Student: The target is the NFACT RNA-binding domain-containing protein from Megamimivirinae: MDTKLVKNIVSMDTLQTLINQYAPAMDTSTIFTARFLLGRNADNNWDIYKASNQTDTIFHLDKFPSPYVIINVSIENLTSQQIMVAALLCKLKSKYKSLNNIGVLYTPVSNTLLGSKPGSFIINSNHKKCVINV

The starting nanobody, numbered sequentially rather than by an antibody scheme, is: QVQLQESGGGLEQPGGSLRLSCATSGVTDIILIRGWYRQAPGKQRELVATFTILGDKDYADFVEGRFTISRDNAKNTVYLQMNGLRPEDTAVYYCHANIFNPRKVITVRYWGQGTQVTVSS

Backbone model:
Amino acid sequence: MDTKLVKNIVSMDTLQTLINQYAPAMDTSTIFTARFLLGRNADNNWDIYKASNQTDTIFHLDKFPSPYVIINVSIENLTSQQIMVAALLCKLKSKYKSLNNIGVLYTPVSNTLLGSKPGSFIINSNHKKCVINV
Amino acid sequence: QVQLQESGGGLEQPGGSLRLSCATSGVTDIILIRGWYRQAPGKQRELVATFTILGDKDYADFVEGRFTISRDNAKNTVYLQMNGLRPEDTAVYYCHANIFNPRKVITVRYWGQGTQVTVSS
């Protein structure tokens, strides 16, 4: 692991906080087996993007600037808990946290290309994207 | 039913202090954000301070470091410590919560009834 990315790893305490509120009686073991990376700013979003695997899943607010969240689980293998936690992280760490029911897109990293501005990316038009509102 | 109950308002002198409390009950879903808005007569309700489930805090510019938002999770309560009070702080203070229902995938904002803060010269 690149030592500069250690600060991007979402801590177990943060994940536990969201899990305890979300599904205290449900099996949440898969949350702790996956690595969630959270971008800290536009340049750092690209740092974690460049360090990710093509099969990883990237989360980002659909229509607003936000941190990236990248989880080392393919989109086909994501659990509903992983999707929910990653989407909530994108929203809560954004400037748009107080808006309700806004979209968070998620798609394989392989379905994206870096955009022209730091911290931006483009989704290939021929690929699926998923959106969850939170 | 979700209920938000403010307390701690009152009359204070300029430069004085008040501590507002907001107890939350009846919540079965995820409280993502708690915080305080205020509304003076004839004005729109405006943000004062927010606190996310992850511990991030935001303050309106007019707070100028005078107010501090905090929480006591054991009591399910959020506080606003208000120091250096000014007459311009006179308003009804409302606590709010944005609560996410993961089964319906919807977030709803709830408001308390408000508590009056009056700062008289």

Tutor: Every structure and outcome here reflects a computed picture of the interface, not a measurement.

Student: What does L32W+T107F do? The binder's Leu32 rests against target Leu88 and Leu92, while its Thr107 touches target Asn100 and makes a backbone hydrogen bond to target Asn101.

Tutor: Predicted affinity decreases sharply, and no reliable binding pose emerges. Either aromatic ring may be too bulky for its site.

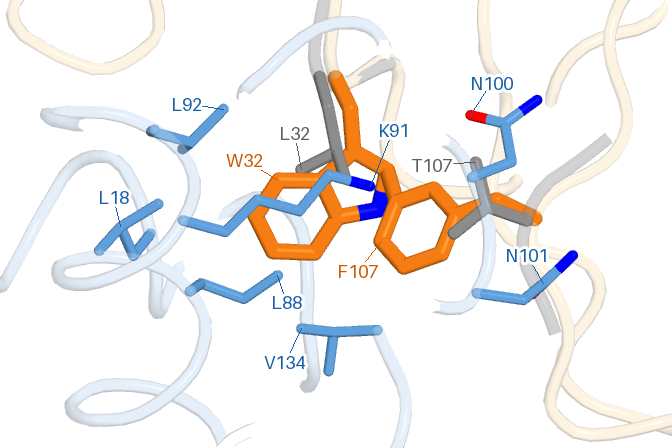
L32W+T107F overlaid on the earlier pose near target Leu88, Leu92 and Asn100, with old side chains gray, new ones orange and target residues blue. Dashes in these pictures mark polar contacts in a single prediction; the text goes by what most predictions agree on, which may be fewer bonds.

Student: And F100N+P102E? In CDR3, Phe100 contacts target Met84 and Val134, and Pro102 meets target Tyr22.

Tutor: This variant scores far below the start and cannot be placed confidently. Polar side chains probably suit those greasy surfaces poorly.

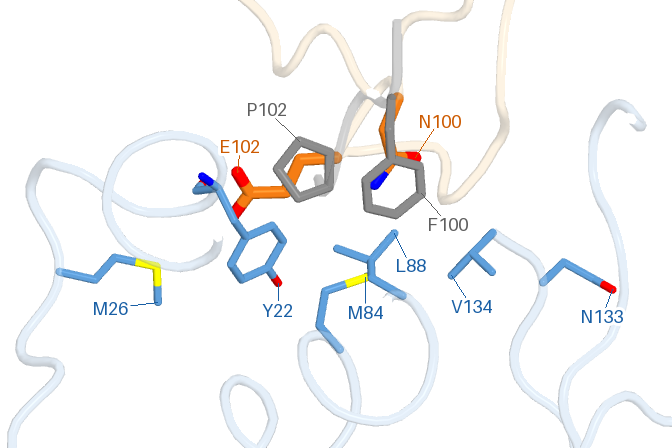
F100N+P102E near target Tyr22, Met84 and Val134.

Student: How about I33L+N101P? Binder Ile33 leans on target Lys97, while the binder's own Asn101 has no consistent partner.

Tutor: It is a much poorer predicted binder, with an uncertain pose. Proline might distort CDR3, or leucine's different branching might fit badly.

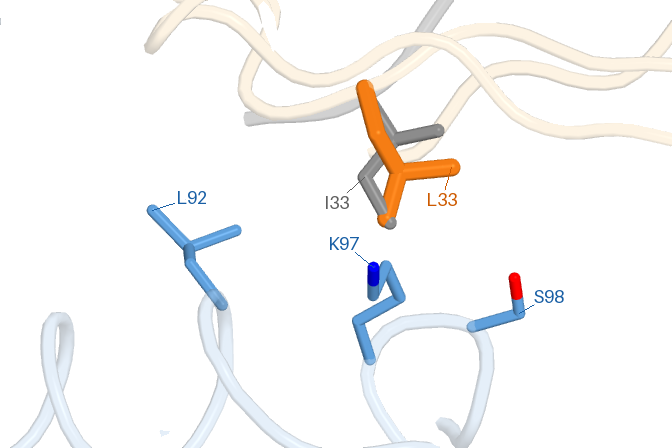
I33L near target Leu92, Lys97 and Ser98.

Student: I33V+T107S changes the residues lying against target Lys97 and Asn100. What happens?

Tutor: It comes out ahead in the prediction and becomes the incumbent, the design that gets mutated from here. Val33 still touches target Lys97. Ser107 keeps the backbone bond and adds hydrogen bonds to target Lys91 and the backbone of target Asn101 and Val134. Binder Asn98 also gains a bond to that lysine. The smaller serine may settle better among these polar groups, though valine could contribute.

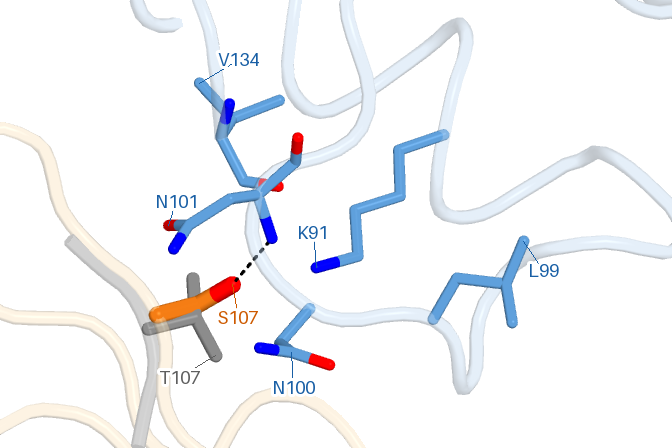
T107S near target Lys91, Asn101 and Val134.

Student: What about K104R+S107T? Binder Lys104 has no lasting target contact, and Ser107 makes the bonds just described.

Tutor: The variant is predicted to bind much more weakly. Arg104 finds no steady partner either. Thr107 lies against target Asn100 and Asn101 and retains some backbone bonding, and binder Asn98 gains a bond to target Asn100. However, position 107 loses its bond to target Lys91. That suggests threonine's extra methyl interferes, although arginine cannot be excluded.

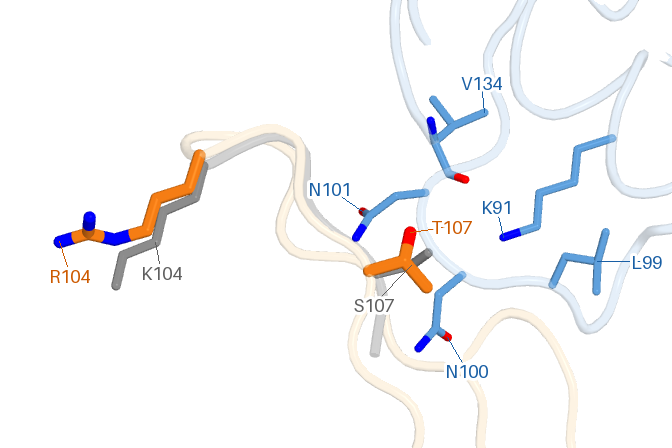
K104R+S107T with target Lys91, Asn100 and Asn101.

Student: And F100W+S107H? Binder Phe100 now sits against target Met84, Leu88 and Val134, and Ser107 has its hydrogen bonds.

Tutor: This falls far behind in the prediction, without a dependable pose. Both side chains grow, so crowding is plausible.

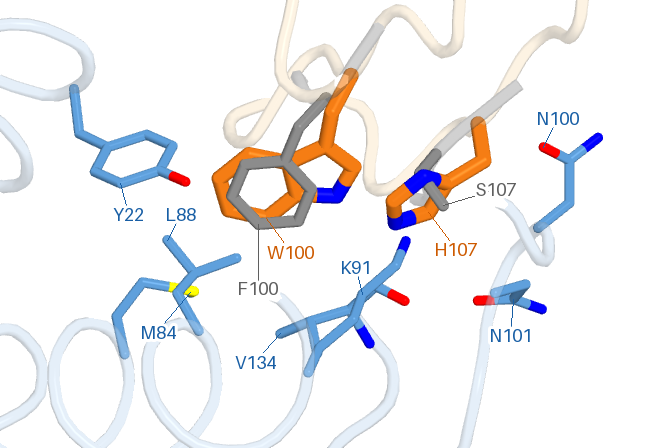
F100W+S107H near target Met84, Leu88, Lys91 and Val134.

Student: What does I30M+I106V do? In CDR1, Ile30 touches target Gln21, while in CDR3, Ile106 only grazes target Asn101.

Tutor: Predicted affinity increases, and both mutations are kept. Met30 reaches target Tyr22 as well as Gln21, Val106 remains peripheral, and binder Leu32 loses contact with target Leu92. Methionine's longer, flexible chain may explain the gain, but its effect is not isolated.

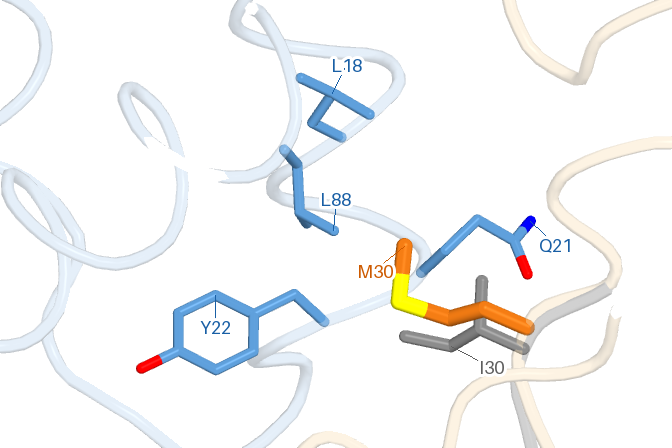
I30M near target Gln21 and Tyr22.

Student: How does V105T fare? Binder Val105 rests on target Ile132.

Tutor: It scores about level with the incumbent, which stays. Thr105 keeps that contact, probably because the two side chains have similar shapes.

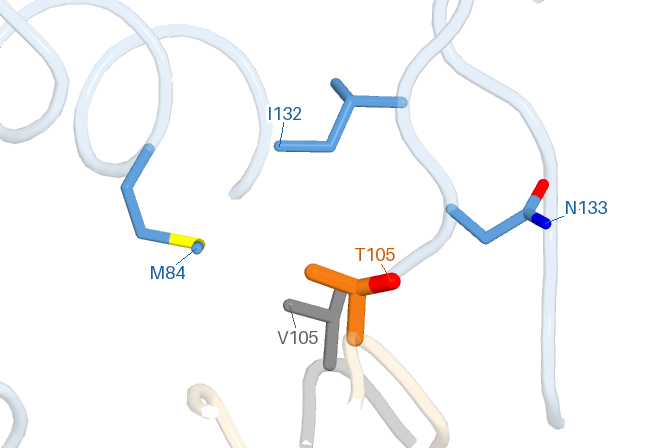
V105T near target Ile132.

Student: And N98D+R109K? Binder Asn98 hydrogen-bonds to target Lys91 and the backbone of target Ser98, a residue that binder Arg109 also touches.

Tutor: It is a poorer predicted binder. Asp98 forms a salt bridge with target Lys91 and touches target Asn100, Lys109 bonds to the backbone of target Ser98, and binder Ser107 rearranges its contacts. These interactions do not explain the decline, though burying a charge may cost more than the bridge repays.

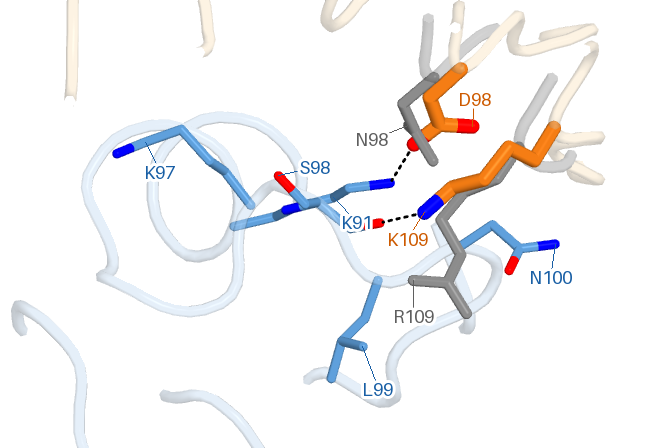
N98D+R109K near target Lys91, Ser98 and Asn100.

Student: What about L32P+I53V? Binder Leu32 contacts target Leu88 and Lys91, and Ile53 in CDR2 contacts target Gln21 and Leu92.

Tutor: Predicted affinity decreases steeply, leaving the pose unresolved. Both mutations trim hydrophobic surface, and proline may also bend CDR1.

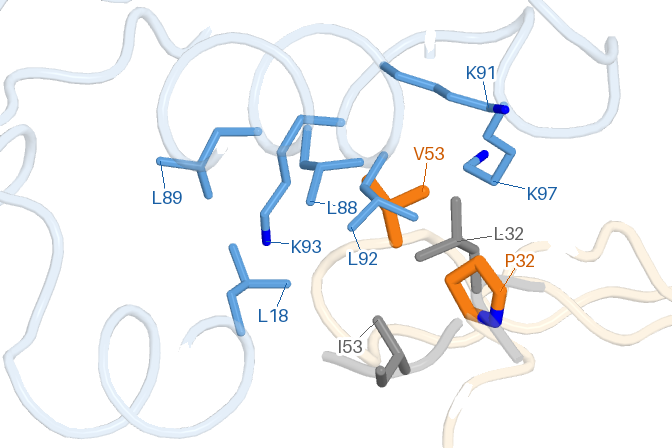
L32P+I53V overlaid on the earlier pose near target Leu88, Lys91 and Leu92.

Student: And T52P+F100L? Thr52 in CDR2 meets target Lys97, and binder Phe100 covers target Met84, Leu88 and Val134.

Tutor: The variant scores far below the incumbent and has no convincing placement. Proline could deform CDR2, or leucine could cover the patch less fully than the ring does.

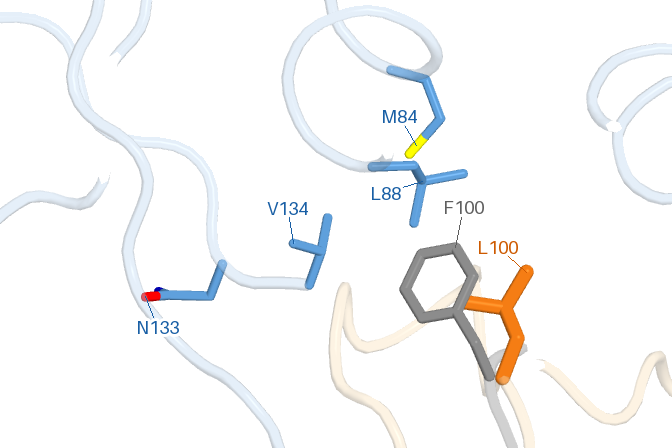
F100L overlaid on the earlier pose near target Met84, Leu88 and Val134.

Student: What happens with R109G? Binder Arg109 lies against target Ser98.

Tutor: It is predicted to bind more tightly and becomes the incumbent. Gly109 makes a backbone hydrogen bond to target Asn100. Binder Asn98 also bonds to that asparagine and settles against target Ser98, while binder Ser107 loses its packing against target Asn100. Removing the long side chain probably lets CDR3 fit this target loop more closely.

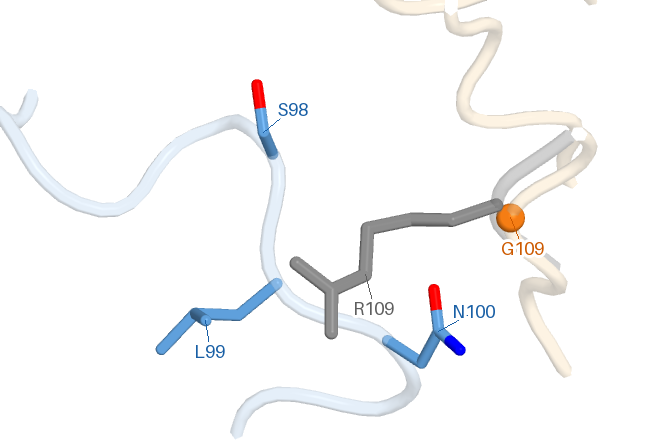
R109G near target Ser98, Leu99 and Asn100.

Student: How about T52L, replacing the threonine beside target Lys97?

Tutor: This mutation alone puts the variant far behind in the prediction, with no trustworthy pose. Leucine may be too large here, or threonine's hydroxyl may support the loop.

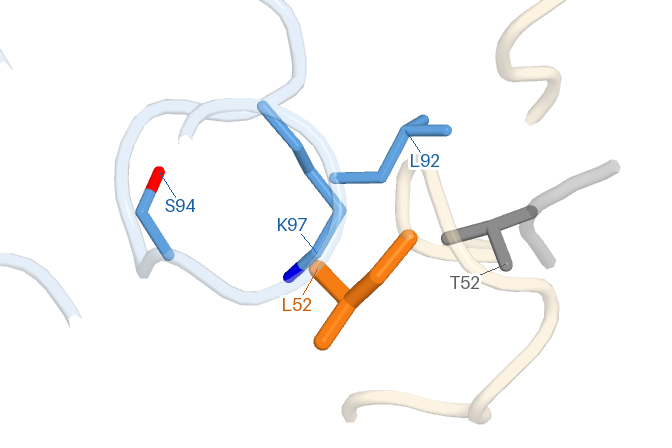
T52L overlaid on the earlier pose near target Leu92, Ser94 and Lys97.

Student: And L54Q+S107T? Binder Leu54 nestles among target Thr14, Thr17, Leu18 and Leu92, while Ser107 bonds to target Lys91, Asn101 and Val134.

Tutor: It is predicted to bind far more weakly, and its placement is uncertain. Glutamine probably suits that largely hydrophobic site poorly, but S107T also appears in an earlier losing variant and may share the blame.

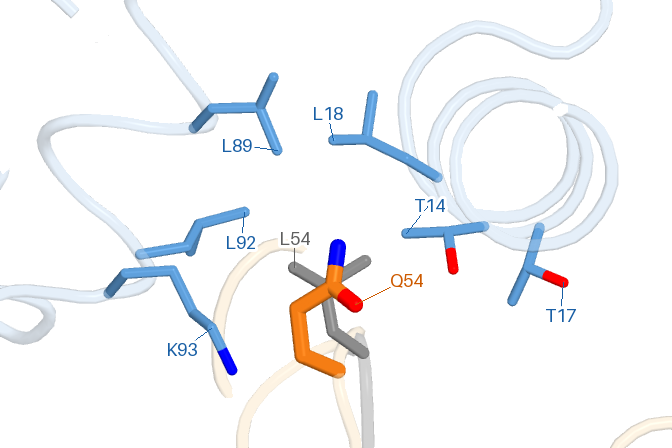
L54Q near target Thr14, Thr17, Leu18 and Leu92.

Student: What does T50V+P102W do? Binder Thr50 just brushes target Lys97 and Ser98, and Pro102 rests on target Tyr22.

Tutor: Predicted affinity is essentially unchanged, so the incumbent stays. Val50 remains marginal, while Trp102 spreads across target Tyr22, Ala25 and Met26. Elsewhere, contacts are both gained and lost. There seems to be room for a large ring here, but the pair brings no net benefit.

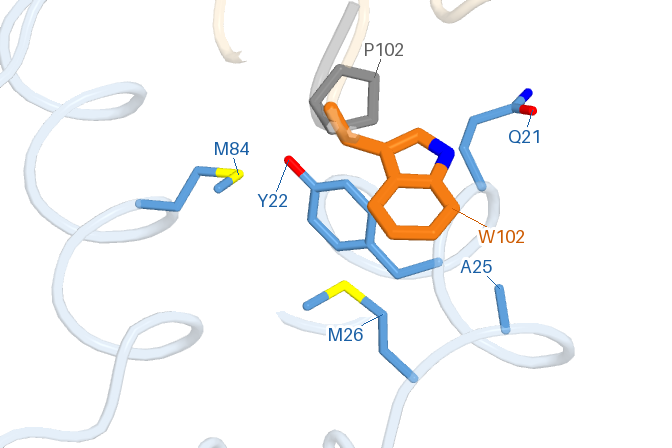
P102W near target Tyr22, Ala25 and Met26.

Student: Which design is best overall?

Tutor: The one carrying I30M+I33V+I106V+T107S+R109G, which scores far above the start and has a confidently predicted interface: QVQLQESGGGLEQPGGSLRLSCATSGVTDMILVRGWYRQAPGKQRELVATFTILGDKDYADFVEGRFTISRDNAKNTVYLQMNGLRPEDTAVYYCHANIFNPRKVVSVGYWGQGTQVTVSS

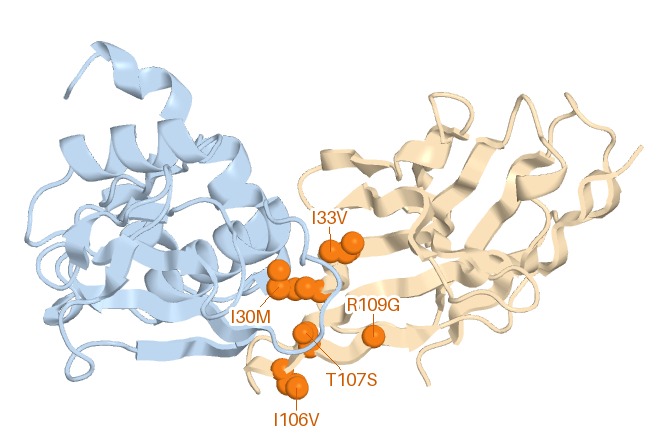
The final complex, with the target pale blue, the binder pale orange and side chains that differ from the start as orange spheres.

Student: So what does this target want from a binder?

Tutor: The predictions favor hydrophobic side chains against its helices: binder Met30, Leu32, Ile53, Leu54 and Phe100. Binder Asp56 and Asp58 pair with target Lys93 and Lys97, though no variant tests them, and compact Val33 and Thr52 also touch the latter lysine. Around target Lys91 and the loop from Ser98 to Asn101, the predictions favor small, neutral hydrogen-bonding partners: binder Asn98, Ser107 and the backbone of Gly109.

They disfavor leucine at binder position 52. Judging only from paired mutations, they also argue against bulky rings at 32 and 107, threonine in place of Ser107, a polar residue at 54, replacing Phe100, and new prolines in the binding loops.